A binder for this site on a TIGR04076 family protein from Oscillospiraceae faces a problem of mixed chemistry. The surface is made of strands and adjoining loops, with acidic and basic side chains scattered among small hydrophobic ones and exposed backbone groups. Covering it means trading water for suitable polar partners.

The target sequence is: MKRVRITVLKCAWNEDLVEKYASPGLRPCDYHQPGQVYYTNGWQKPEGMCDNAWKSMMEYAMTLAHGGGNFYNGELKDPKAFIASCNDGFRPVSFLLEATEDDAPIFM

The starting binder, a nanobody, is: EVQLVESGGGLVQAGGSLGLSCSASGLIFSIYEMGWYRQAPGKQREFVARILVDGITDYADTVKGRFTISRDNAKNTVYLQMNSLKPEDTAVYYCSSEWTKLDKYWGQGTLVTVSS

Residues are numbered sequentially along each chain, without antibody-specific numbering. All structures and binding effects here are computed, and none is measured. Each variant is compared with its parent, the best design so far. Mutations always refer to the binder.

## R50K and E98I

In the binder, R50 of CDR2 forms a salt bridge with target D102, and E98 of CDR3 forms one with target R5. Should R50K and E98I be adopted, the target is predicted to be held far more weakly. No reliable pose emerges. Lysine keeps its position's charge while isoleucine does not, making E98I the likelier, though unproven, cause.

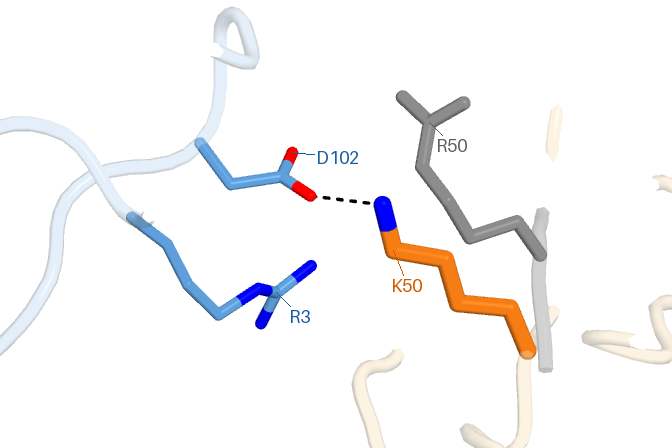
R50K near target R3 and D102, with the old side chain gray, the new one orange and target residues blue. Each close-up shows one of several predicted models, with close polar atoms joined by dashes; the description keeps to bonds found in a majority of the models.

## I31L

Binder I31, in CDR1, rests against target G35. The predicted affinity of I31L comes out about even with the parent's. Leucine makes the same contact, suggesting that branching matters little here, and isoleucine stays.

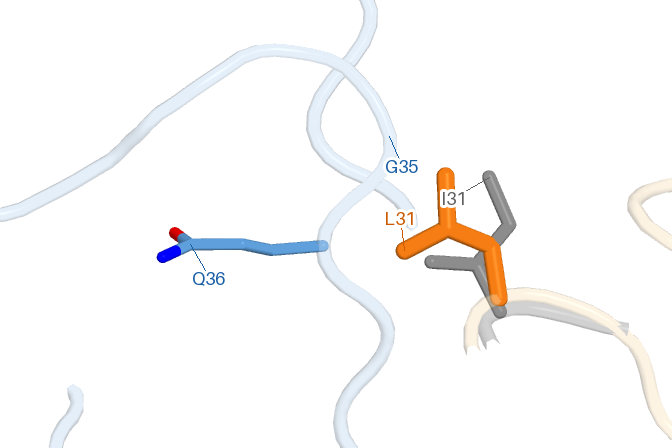
I31L beside target G35 and Q36.

## K101S

Binder K101, in CDR3, pairs with target D78, lies against target E98, and makes backbone-mediated hydrogen bonds with target E98 and A99. For K101S, computed affinity is far lower. The complex cannot be placed with confidence, probably because serine has neither the reach nor the charge for this acidic patch.

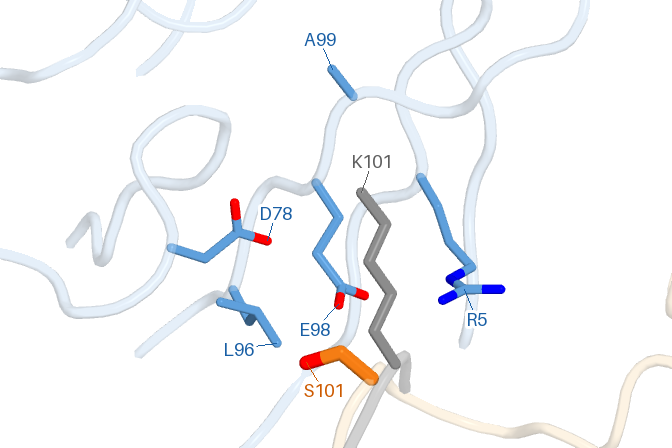
K101S with target R5, D78, E98 and A99.

## I56H and K101R

I56H changes a CDR2 residue with no steady target contact, while K101R replaces the lysine paired with target D78. With both, the target is expected to be held more tightly, and this variant becomes the parent.

R101 keeps lysine's contacts, adding a salt bridge to target E98 and a hydrogen bond to the backbone of target K80. Binder H56 only grazes target R3, which binder D58 now pairs with. Arginine's broad guanidinium group can serve several partners, but the two mutations' contributions are not separated.

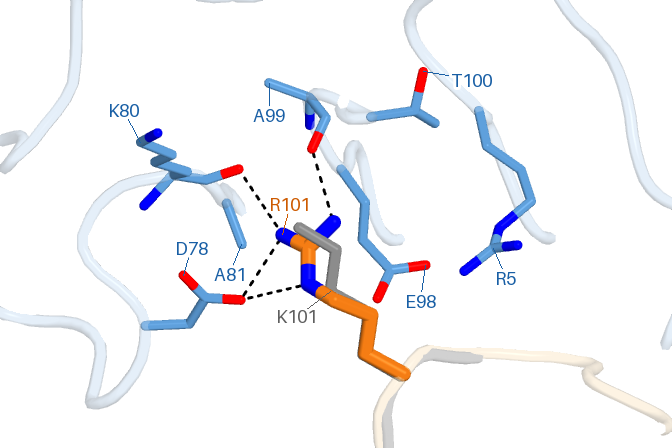
K101R among target D78, K80, E98 and A99.

## I31N

The binder's I31 still only leans on target G35. Set against the parent, I31N comes out ahead in predicted affinity and is carried forward. Asparagine keeps the contact and adds a hydrogen bond to the G35 backbone. Glycine offers no side chain to pack against, so engaging its backbone plausibly earns more.

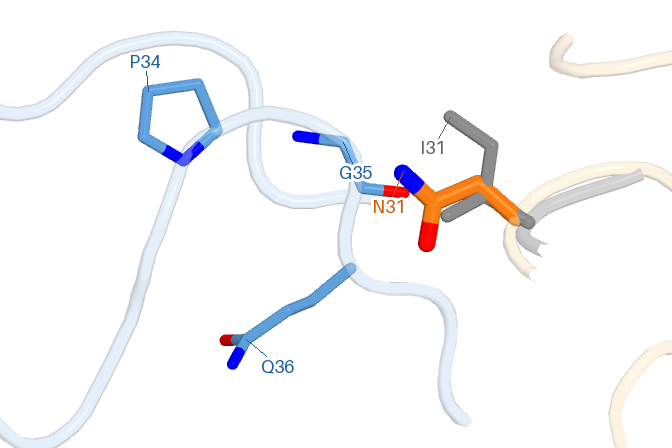
I31N beside target P34, G35 and Q36.

## W99Q

Binder W99, in CDR3, covers target T7, L9 and G35 and hydrogen-bonds to the G35 backbone. W99Q has a similar computed affinity, so tryptophan stays. Glutamine loses L9 but retains the other contacts and adds a backbone hydrogen bond to target R5. The large ring appears dispensable when another side chain can supply the bond to G35.

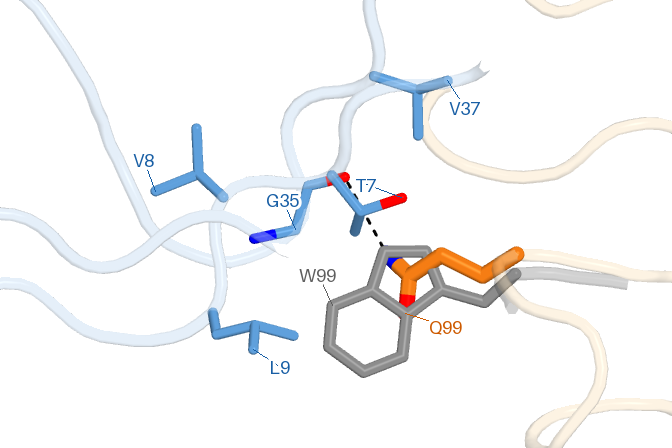
W99Q near target T7, L9 and G35.

## R101K

Binder R101 bridges target D78 and E98. Should R101K restore the lysine, the target is predicted to be held about equally tightly. The D78 salt bridge survives, while the E98 bridge and the bond to target K80 disappear. Those extras seem to add little, cautioning against crediting arginine alone for the earlier gain. The parent keeps R101.

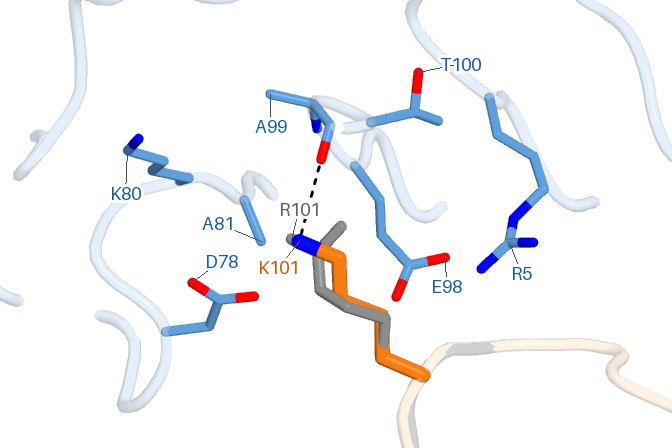
R101K among target D78, K80, E98 and A99.

## V53I

Binder V53, in CDR2, sits against target V37 and Y39, with a backbone hydrogen bond to Y39. The modelled affinity of V53I falls far behind the parent's. No dependable pose is found. One extra carbon may crowd a snug fit and disturb the backbone bond.

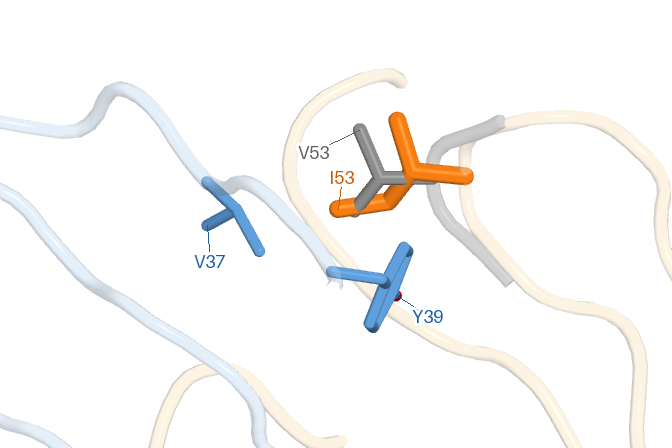
V53I against target V37 and Y39.

## D58E

Binder D58, in CDR2, pairs with target R3 but lies near the like-charged target D102. Predicted affinity for D58E is similar, and aspartate stays. Glutamate now also touches D102, but both the attraction and the repulsion persist, which may explain the tie.

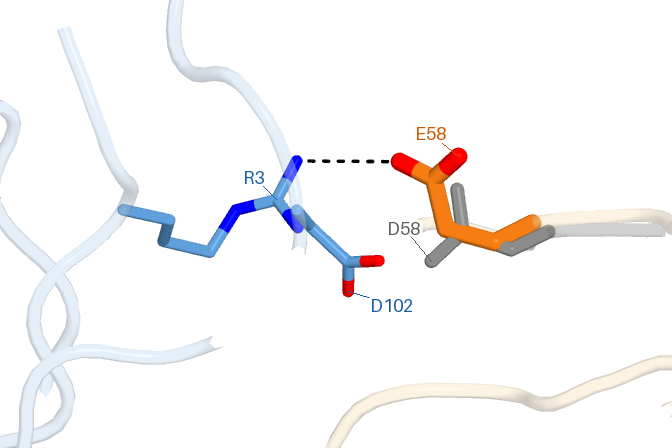
D58E with target R3 and D102.

## D54N and D58S

In CDR2, D54 touches target Y39, and D58 sits near target R3 and D102. With D54N and D58S, the target is expected to be held about as tightly, and neither is kept. N54 still touches Y39, while S58 loses the R3 salt bridge and merely brushes D102. Neither charge seems essential, perhaps because at position 58 an attraction and a repulsion vanish together.

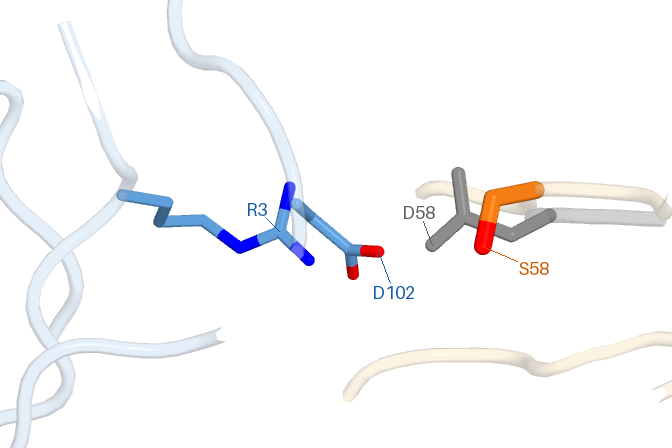
D58S with target R3 and D102.

## S30K and W99N

Binder S30, in CDR1, has no lasting target contact, whereas W99 spans target T7, L9 and G35. The S30K and W99N variant comes out far behind in predicted affinity. Its pose is uncertain. Asparagine may be too short to do what glutamine does at position 99, though S30K could also contribute.

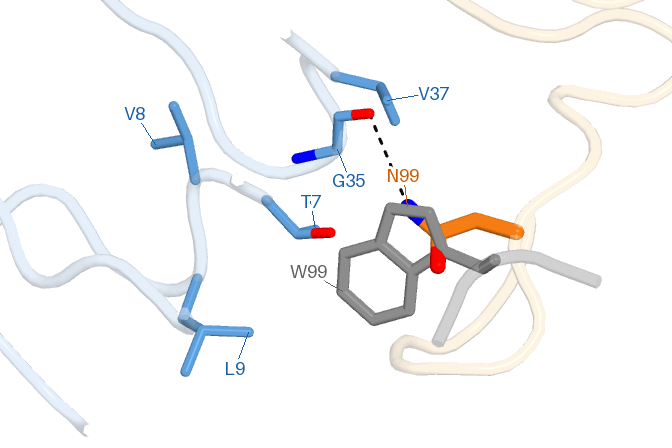
W99N near target T7, L9 and G35.

## R101H

Binder R101 supplies positive charge to target D78 and E98. For R101H, computed affinity is far lower. No convincing pose results. Histidine is shorter and mostly neutral at physiological pH, so it probably cannot replace arginine or lysine.

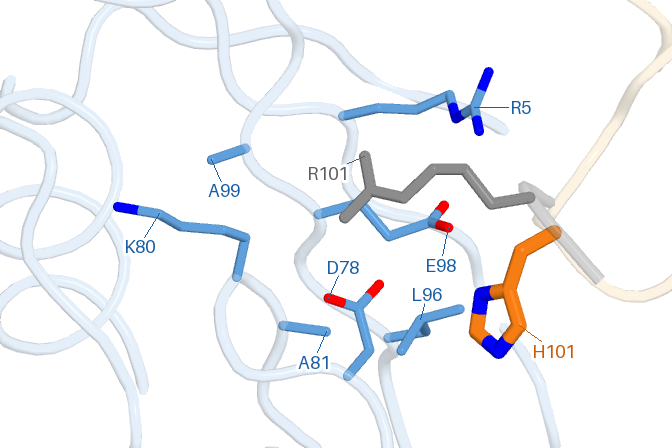
R101H among target D78, K80, E98 and A99.

## L52I

Binder L52, in CDR2, packs against target R3 and Y39. Should L52I be adopted, the target is predicted to be held far more weakly. Isoleucine touches only Y39, and binder E33 loses its packing on target R5 and Y39 and its hydrogen bond to Y39. Binder R101 also ends up near the like-charged R5. Moving the branch toward the backbone apparently unsettles neighboring contacts.

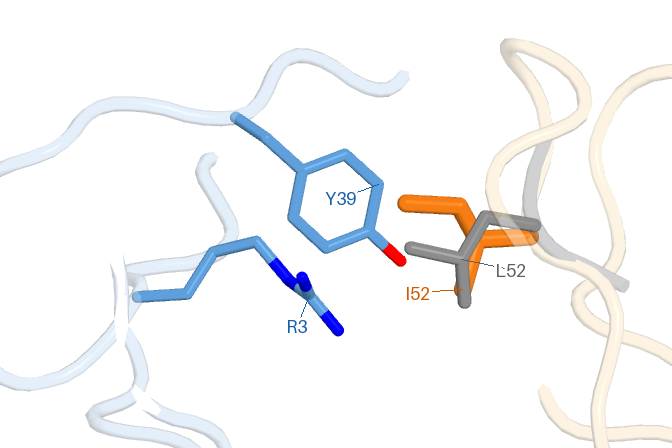
L52I with target R3 and Y39.

## E33D and W99S

Binder E33, in CDR1, forms a salt bridge with target R5 and a hydrogen bond with target Y39, while W99 reaches target G35. Combining E33D and W99S puts modelled affinity far behind the parent's. There is no trustworthy pose. Both side chains shorten, so either or both may miss their partners.

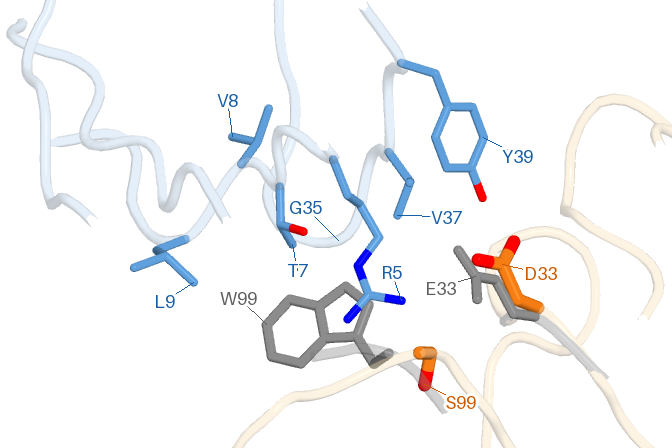
E33D and W99S with target R5, T7, G35 and Y39.

## S30R and R50K

Binder S30 makes no steady contact, and R50 pairs with target D102. Predicted affinity with S30R and R50K is higher, and this variant becomes the parent.

R30 has no steady contact either. K50 keeps the D102 salt bridge but sits near the like-charged target R3, and binder D58 loses its bridge to R3. These contacts do not explain the gain. Lysine's acceptability here does point further toward E98I as the first variant's problem.

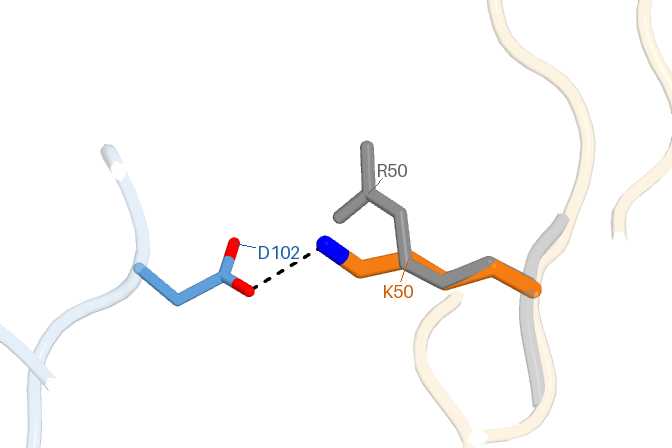
R50K beside target D102.

## N31Q and R101Y

Binder N31 hydrogen-bonds to the backbone of target G35, and R101 bridges target D78 and E98. With N31Q and R101Y, the target is expected to be held far more weakly.

Q31 touches G35 without the hydrogen bond, and Y101 retains only a backbone bond to target E98. Binder E98 and W99 also lose packing on target R5 and L9, respectively. The missing charge at 101 fits the serine and histidine results, though both mutations may matter.

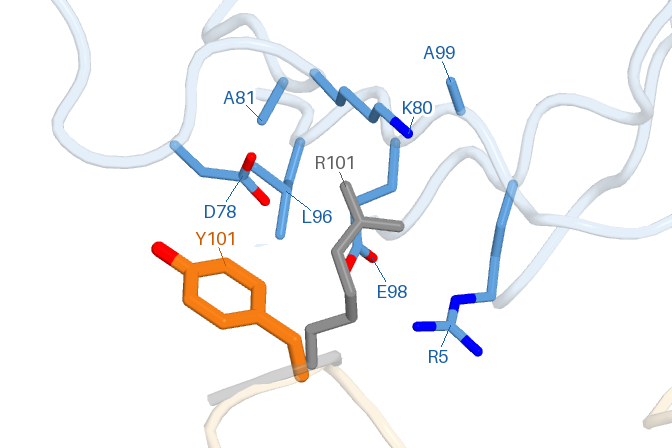
R101Y among target D78, K80, E98 and A99.

## E33K

Binder E33 engages target R5 and Y39. The predicted affinity of E33K comes out far behind the parent's. Lysine loses those interactions and puts positive charge near R5, as does binder R101. Binder D54 and H56 gain contacts with target R3, but L52 loses its own, and V53 loses its hydrogen bond to Y39. Charge reversal probably shifts the wider interface.

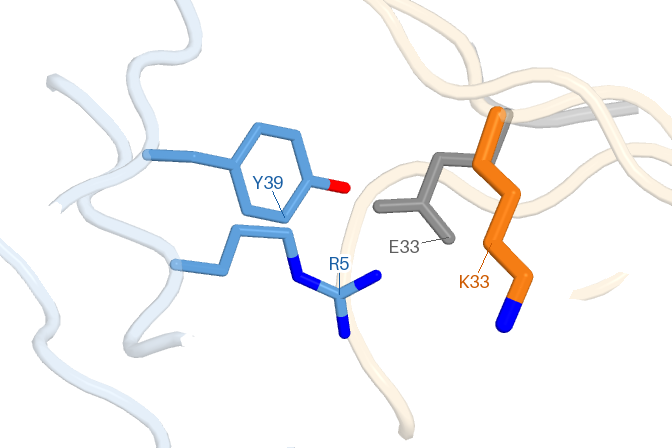
E33K facing target R5 and Y39.

## D54E and E98M

Binder D54 touches target Y39, and binder E98 pairs with target R5. For D54E with E98M, computed affinity is far lower. E54 still touches Y39, but M98 lies against R5 without a salt bridge, and binder E33 loses its Y39 contacts and its packing on R5. As with E98I, removing the acid is the likely cause, though neither substitution is tested alone.

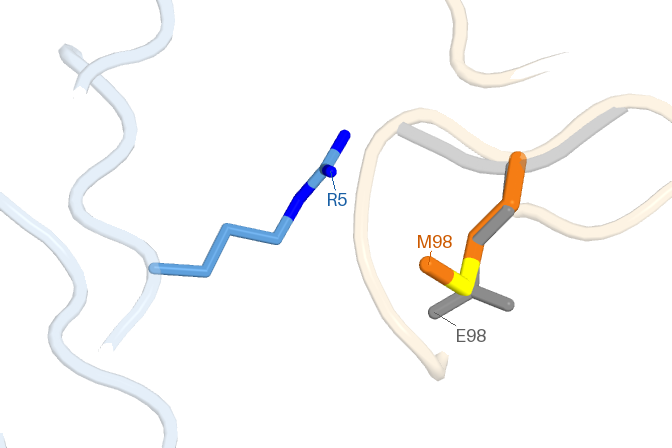
E98M beside target R5.

## What the target asks for

The best design carries S30R, I31N, R50K, I56H and K101R. It is predicted to bind far better than the start, with a confidently modelled interface.

Its sequence is: EVQLVESGGGLVQAGGSLGLSCSASGLIFRNYEMGWYRQAPGKQREFVAKILVDGHTDYADTVKGRFTISRDNAKNTVYLQMNSLKPEDTAVYYCSSEWTRLDKYWGQGTLVTVSS

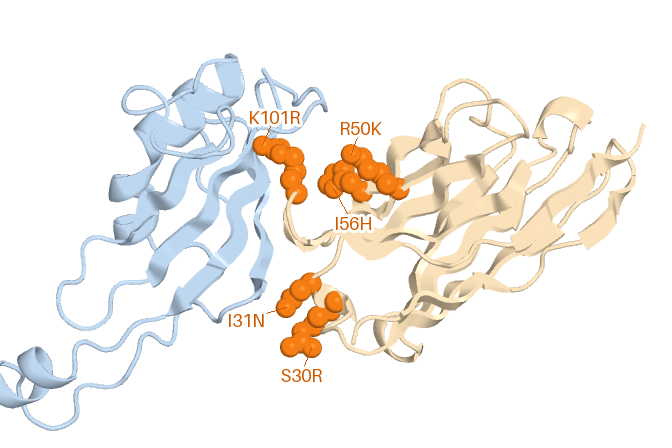
The final complex, with the target pale blue, the binder pale orange and side chains that differ from the start as orange spheres.

The predictions favor complementary charges: glutamates at binder positions 33 and 98 for target R5, arginine or lysine at 101 for the patch around target D78, and a basic residue at 50 for target D102. Around target Y39, they favor the particular shapes of binder L52 and V53. At the backbone of target G35, they favor hydrogen bonds from asparagine at 31 and tryptophan or glutamine at 99.

Binder positions 54 and 58 appear more forgiving, and the individual roles of R30 and H56 remain unresolved. The predictions argue against isoleucine at 52 or 53, positive charge at 33 and neutral residues at 101. Less certainly, since these changes come only in pairs, they discourage removing the acid at 98 or placing short side chains at 33 or 99.